The target is a cell wall hydrolase from Proteinivorax.

Target sequence: MNTMGLKSVLKKLHKADKIPNTKSKETKVKKEITKKEPKPKKEKKKPENLIEKLKLDGNDIDMIAKMVMAEAEGECFKGKVAVANVIISRVESDLFPNTVKEVIFQKGQFEPILNGRYFKVEPNGECKKAVKEALQGNWAVPKGTYFFLNEAKVGLPNFFKEREFVVKIDNHSFYA

Starting minibinder sequence: QNYYSGRPLKSNKDAILWMYEELGEEYTREDYMNILLISYRNGNLSESEFEQIAERLEMSEEDLERVADEYEAQQQ

Predicted complex (target, then binder):
């Protein structure tokens, strides 16, 4: 009865109710940003096809939307676009892995992976639309914006104190 | 050449197995056990999917029981 032993473990784990229509606790907590405004390069809307440039398929797009849902469900539309911009910037950058899968699942980079929220959410229409806008070259934060947090929830970890502040959009503070 | 390793990840099971195969040593076995347990507890894996992942990643019942007990203790 080797596989039957796992069933006792499963019984210890009370399954959550059906997927709630509200977000679970996002692991990025918020806190006040203290610092000087960096000089972001103003990105004007321009025709870009990042799907074609980065050779993304529908699964890549769905994974980005899923992470935007996990990180930014309650954020304004511009804030959702900004989170998508961060993921896209990482895929484009030599500083990070160059596939969506590797960027999203890289250890320690997106808390929704380890806290399980990524696996819980389904992207809603606004998240999907925000990702589409980002992939069409709509930059709510400049290229090279690689990090964000909800400082009011998490405080400002030392890592972020050493980064260049870009902008705060809704509850998220973005850094280069 | 991981052309075929770029296949779509259509389910949470597929995503977790892909992480194990391609990112393996970046995550510890404890990390995978936590991801598996949390995903199941949140209703995001079927019982069959949980068992398939646990078997594929060679997770022992004893380790899963320990990690589950630790997870439940932290929820207090």
């Amino acid at each position: 009865m080797n596989t039957m032993g796992l069933k006792s473990v499963l019984k210890k784990l009370h399954k959550a109710d059906k997927i709630p229509n509200t977000k679970s606790k996002e692991t990025k907590v918020k806190k006040e940003i203290t610092k000087k405004e960096p000089k972001p390069k103003k990105e004007k809307k321009k025709p870009e096809n990042l799907i074609e440039k980065l050779k993304l398929d529908g699964n890549d797009i769905d994974m980005i939307a899923k992470m935007v849902m996990a990180e930014a469900e309650g954020e304004c539309f511009k804030g959702k676009v900004a989170v998508a911009n961060v993921i896209i910037s990482r895929v484009e950058s030599d500083l990070f892995p160059n596939t969506v899968k590797e960027v999203i699942f890289q250890k320690g980079q997106f808390e929704p992976i380890l806290n399980g929220r990524y696996f819980k959410v389904e992207p809603n229409g606004e998240c999907k639309k925000a990702v589409k806008e980002a992939l069409q070259g709509n930059w709510a934060v400049p290229k090279g914006t690689y990090f964000f947090l909800n400082e009011a929830k998490v405080g400002l970890p030392n890592f972020f104190k050493e980064r260049e502040f870009v902008v705060k959009i809704d509850n998220h503070s973005f850094y280069a | 050449q991981n052309y075929y390793s770029g296949r779509p990840l259509k389910s949470n099971k597929d995503a977790i197995l892909w992480m194990y195969e391609e990112l393996g040593e970046e995550y510890t076995r404890e990390d995978y056990m936590n991801i598996l347990l949390i995903s199941y507890r949140n209703g995001n894996l079927s019982e069959s999917e949980f068992e398939q992942i646990a078997e594929r990643l060679e997770m022992s019942e004893e380790d899963l029981e320990r990690v589950a007990d630790e997870y439940e203790a932290q929820q207090q």

All structures and binding effects here are predicted by computation, not measured in a laboratory.

## Positions 9 and 27

The starting binder is the initial reference, and this mutant changes L to M at position 9 and Y to E at position 27. Binder L9 contacts target N59 and K101, while Y27 lies against target F105 and K107 and hydrogen bonds to their backbones. The mutant is predicted to bind worse, with no reliable bound arrangement. Losing the tyrosine's ring and hydroxyl is a plausible cause, but neither mutation is tested alone.

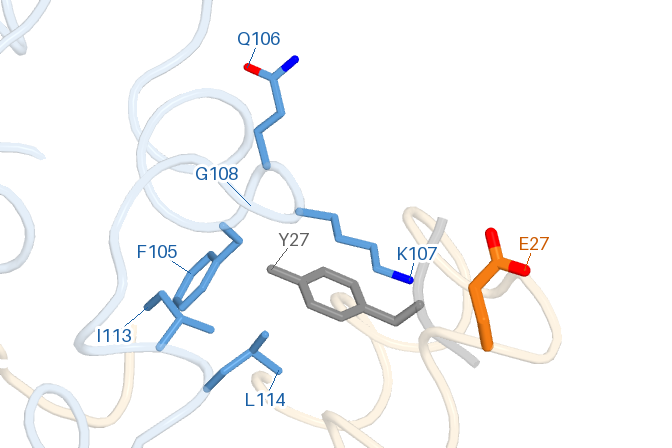
Y to E at position 27, overlaid on the reference pose near target F105 and K107, with the old side chain gray, the new one orange and target residues blue. Each close-up shows one of several predicted models, with close polar atoms joined by dashes; the text follows the consensus of the predictions, so the two can differ.

## Positions 9 and 58

Two loop residues change, L to F at position 9 and E to G at position 58. Binder L9 rests on target K101, and E58 has no lasting contact. Predicted binding is worse, and the binder's placement becomes uncertain. The ring may fit poorly, or glycine may loosen its loop.

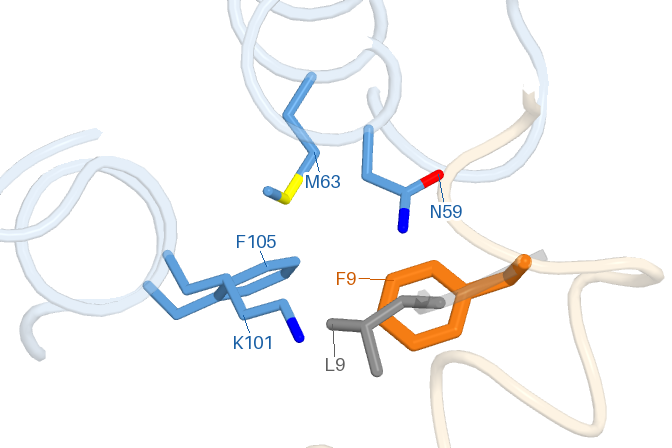
L to F at position 9, with target N59, M63, K101 and F105.

## Aspartate at position 12

The only mutation is N to D at position 12, in helix 2. The asparagine hydrogen bonds to target K66 and the backbone of target F119, a residue it also leans on. This mutant is predicted to bind worse and gives no dependable contacts. Aspartate's side chain cannot donate a hydrogen bond, which probably costs the link to F119.

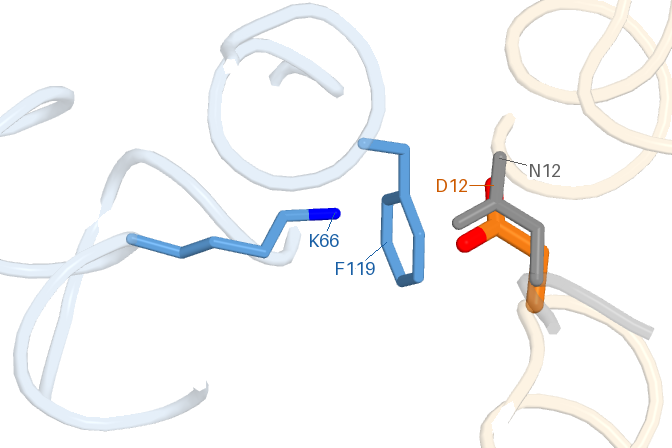
N to D at position 12, beside target K66 and F119.

## Positions 35 and 40

Helix 3 takes I to V at position 35 and Y to I at position 40. Binder I35 meets target L114 and F119, and Y40 meets target L10 and L13. The pair is predicted to bind worse, without a clear binding mode. Both side chains shrink, so either hydrophobic patch may be left poorly filled.

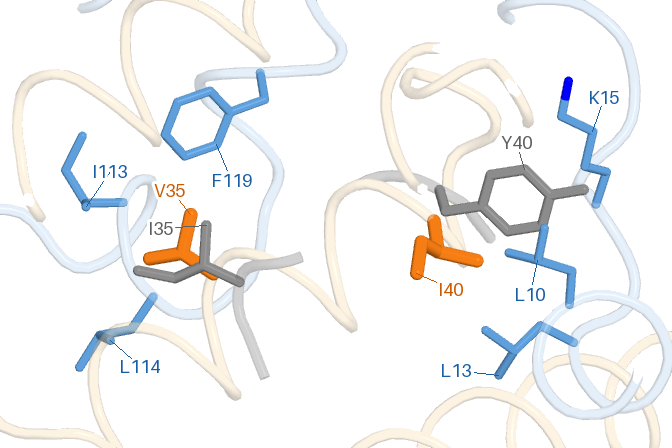
I to V at position 35 and Y to I at position 40, overlaid on the reference pose near target L10, L13, L114 and F119.

## Position 44

N to D at position 44 alters a loop residue lying against target K120. Modelled binding is worse, and the complex is too uncertain to explain why. A nearby lysine is apparently not enough to make an acid favorable.

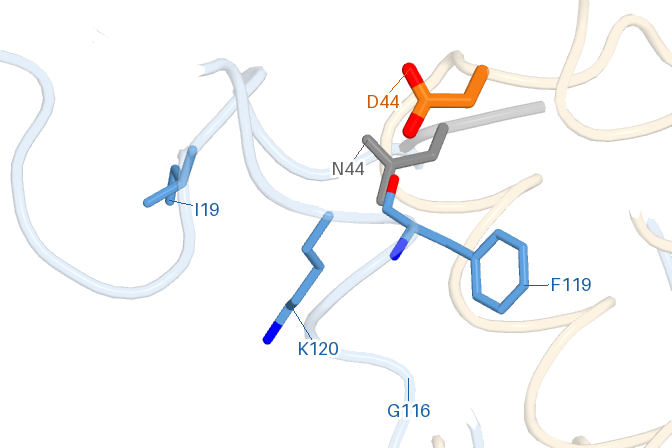
N to D at position 44, near target F119 and K120.

## Glutamine at position 12

N to Q at position 12 lengthens the side chain that links target K66 and F119. The mutant is predicted to bind worse and cannot be placed with confidence. Taken with the aspartate result, this suggests that the site needs both an amide and asparagine's shorter reach.

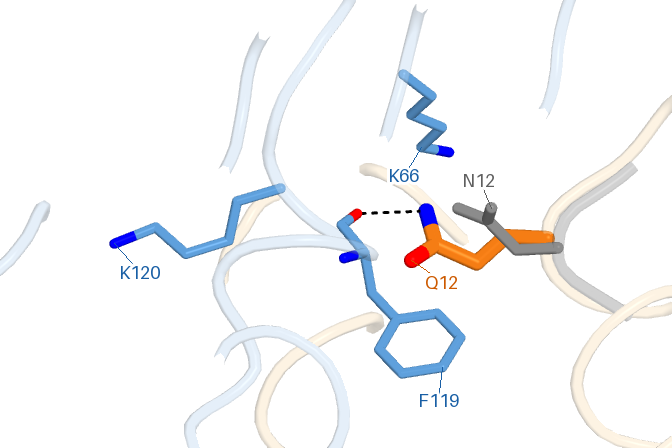
N to Q at position 12, with target K66, F119 and K120.

## Positions 9 and 28

This mutant combines L to Y at position 9 with T to K at position 28. Binder L9 contacts target N59 and K101, while T28 grazes target K107. It is predicted to bind worse, with no trustworthy pose. An aromatic ring may again be too bulky at position 9, although the new lysine could also repel K107.

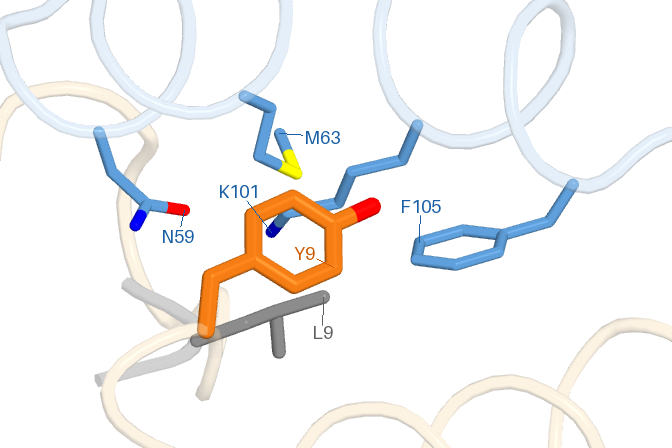
L to Y at position 9, overlaid on the reference pose near target N59, M63, K101 and F105.

## Positions 26 and 46

The mutations are E to D at position 26 and S to G at position 46. Binder E26 hydrogen bonds through its backbone to target K107, and S46 has no regular partner. Predicted binding is about the same, so neither is kept. D26 retains the bond and rests against K107, while G46 stays free. A backbone bond plausibly tolerates a shorter side chain.

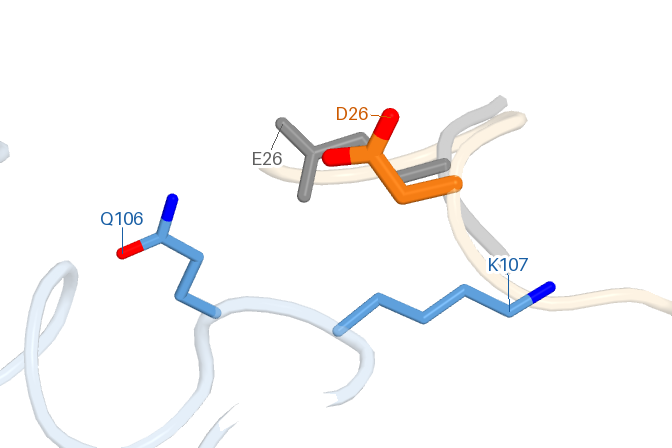
E to D at position 26, beside target Q106 and K107.

## Position 9

L to I at position 9 reshapes the loop residue that touches target K101 and makes a backbone hydrogen bond to target N59. The mutant is predicted to bind better and becomes the reference. The binder shifts, and I9 nestles against target M63 and K101 without the N59 bond, while binder E65 stops packing against target K12. Branching nearer the backbone may fill this site better without adding bulk.

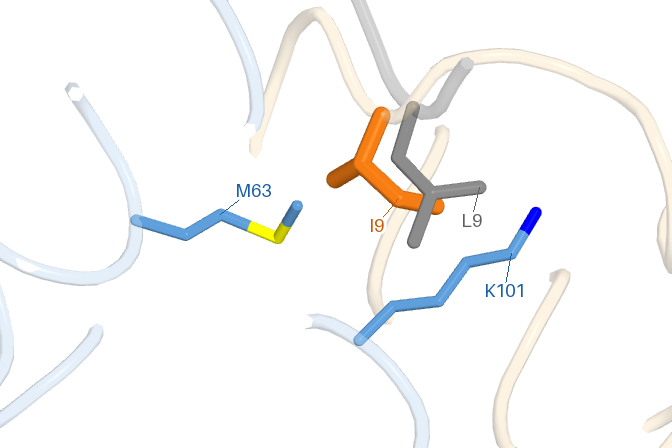
L to I at position 9, with target M63 and K101 and the old binder overlaid on the new pose.

## Positions 41 and 59

Next come R to Y at position 41, in helix 3, and M to L at position 59, in a loop. Neither old residue consistently touches the target. The mutant is predicted to bind better, and both mutations carry forward. Binder Y41 reaches target M1 and L6, while L59 remains unengaged. The added packing or the removal of arginine's charge near a lysine-rich target may help, but position 59 could also contribute indirectly.

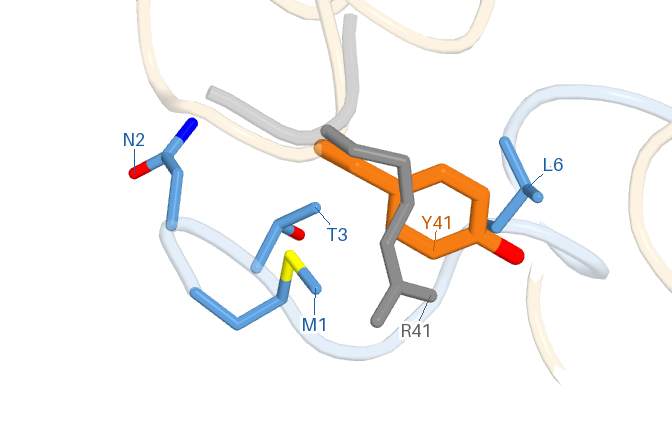
R to Y at position 41, near target M1 and L6.

## Position 65

E to W at position 65 replaces a helix 5 residue that now rests on target L10. Predicted binding is essentially unchanged, and the reference stands. The tryptophan covers target K7 and L10, suggesting that extra hydrophobic surface is worth little here.

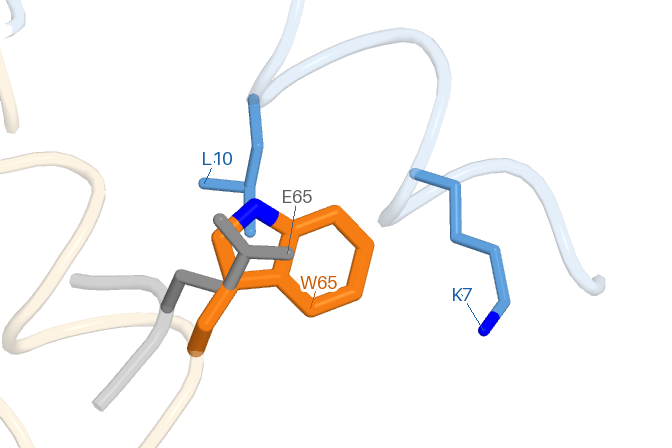
E to W at position 65, with target K7 and L10.

## Positions 16 and 61

This mutant carries I to M at position 16 and E to R at position 61. Binder I16 sits against target F119, and E61 against target L10. It is predicted to bind far worse and is dropped. In a shifted pose, M16 still meets F119, while R61 touches target L10 and K11 and comes close to target K15. Binder I38 loses target K120. Repulsion between R61 and K15 is a likely factor, though the flexible methionine may share the blame.

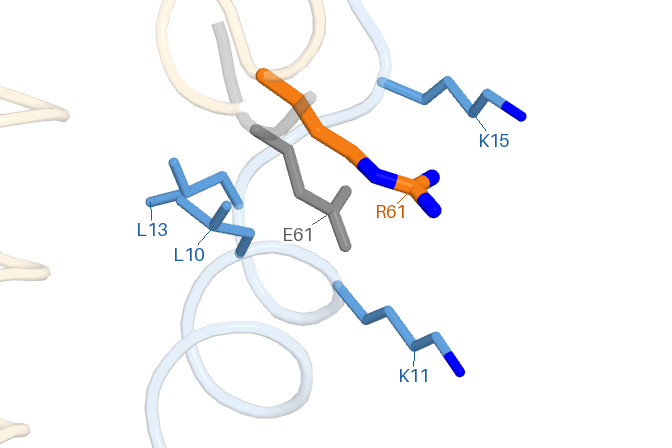
E to R at position 61, near target L10, K11 and K15.

## Positions 39 and 42

Helix 3 receives S to V at position 39 and N to Q at position 42. Binder S39 only brushes target F119, and N42 lies against target K120. The pair is predicted to bind better and forms the new reference. V39 presses against F119, while Q42 keeps K120 and hydrogen bonds to the backbone of target G116.

The binder also moves. Among other changes, I9 regains its bond to target N59 and N12 loses its bond to target K66. A nonpolar partner for the phenyl ring and a longer amide both seem useful, but their effects cannot be separated.

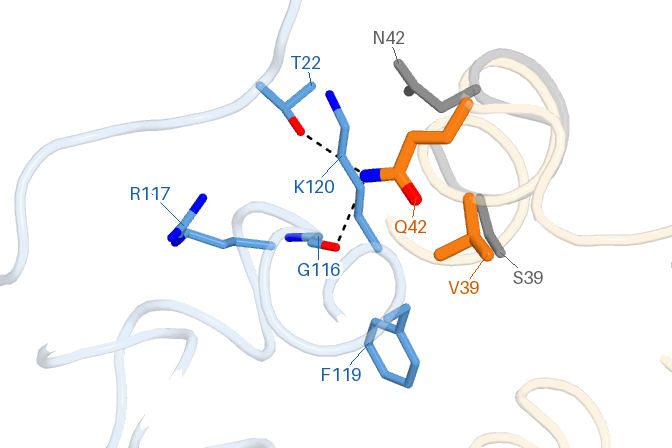
S to V at position 39 and N to Q at position 42, near target G116, F119 and K120, with the old binder overlaid on the new pose.

## Positions 26 and 41

Here the mutations are E to Q at position 26 and Y to D at position 41. Binder E26 hydrogen bonds with target K107, and Y41 now lies against target L13, A16, D17 and I19. The mutant is predicted to bind better and replaces the reference. Q26 keeps the bonds, while D41 merely skims L13. As the pose shifts, binder E47 loses target H14 and binder F50 loses target L13. These contacts do not explain the gain, but the ring at position 41 appears dispensable.

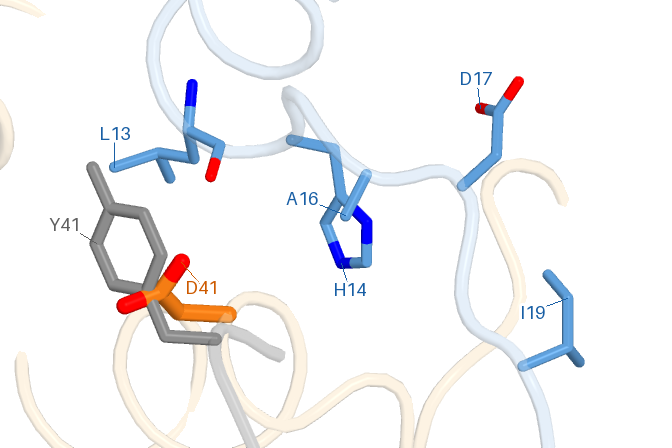
Y to D at position 41, with target L13, A16, D17 and I19.

## Positions 6 and 65

G to D at position 6 accompanies E to S at position 65. Binder G6, in helix 1, has no stable contact, and E65 now just grazes target V9. The mutant is predicted to bind about as well and is not kept. D6 brushes target K101 and S65 has no lasting partner, so both positions seem peripheral.

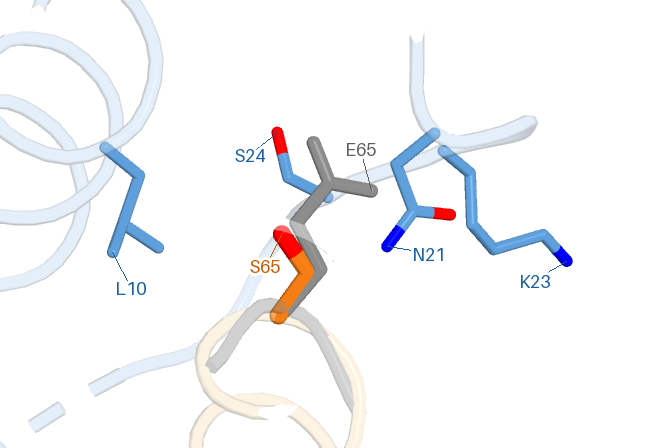
E to S at position 65, with target L10, N21, K23 and S24 and the old binder overlaid on the new pose.

## Positions 4 and 5

Helix 1 takes Y to E at position 4 and S to Q at position 5. Binder Y4 skims target K101, to which S5 makes a backbone hydrogen bond. Predicted binding stays level, and the reference is retained. E4 still skims K101, while Q5 trades the bond for glancing contacts with target K55, D60 and K101. That bond probably contributes little.

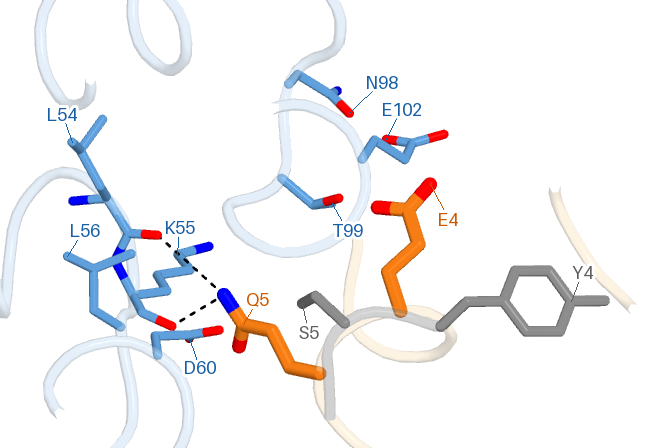
Y to E at position 4 and S to Q at position 5, with target K55, D60 and E102.

## What the target wants

The best design is the mutant at positions 26 and 41, which is predicted to bind far better than the start. Its accumulated changes are I9, Q26, V39, D41, Q42 and L59, and its interface is modelled with confidence.

Final sequence: QNYYSGRPIKSNKDAILWMYEELGEQYTREDYMNILLIVYDQGNLSESEFEQIAERLELSEEDLERVADEYEAQQQ

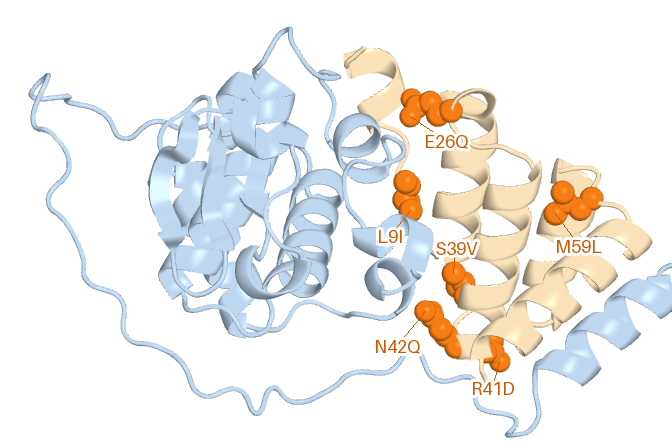
The whole final complex, with the target pale blue, the binder pale orange and side chains that differ from the start as orange spheres.

The predictions favor hydrophobic cover for two target rings. Target F105 is met by binder I9, A15, W18, M19 and L23, and target F119 by binder I16, I35 and V39. Isoleucine is the best residue tried at position 9. Binder L37, Y40, F50 and Y71 cover another patch at target L10 and L13.

Around this packing, the predictions favor polar groups that reach the target's backbone: asparagine at position 12 for F119, tyrosine at 27 for F105, and glutamine at 26 and 42 for K107 and G116. Binder D31 and D69 add salt bridges to target K107 and K12, respectively.

They disfavor aspartate or glutamine at position 12 and aspartate at 44. Less certainly, because these mutations come in pairs, they argue against aromatic rings at position 9, losing Y27, shrinking positions 35 and 40, and a positive charge at position 61.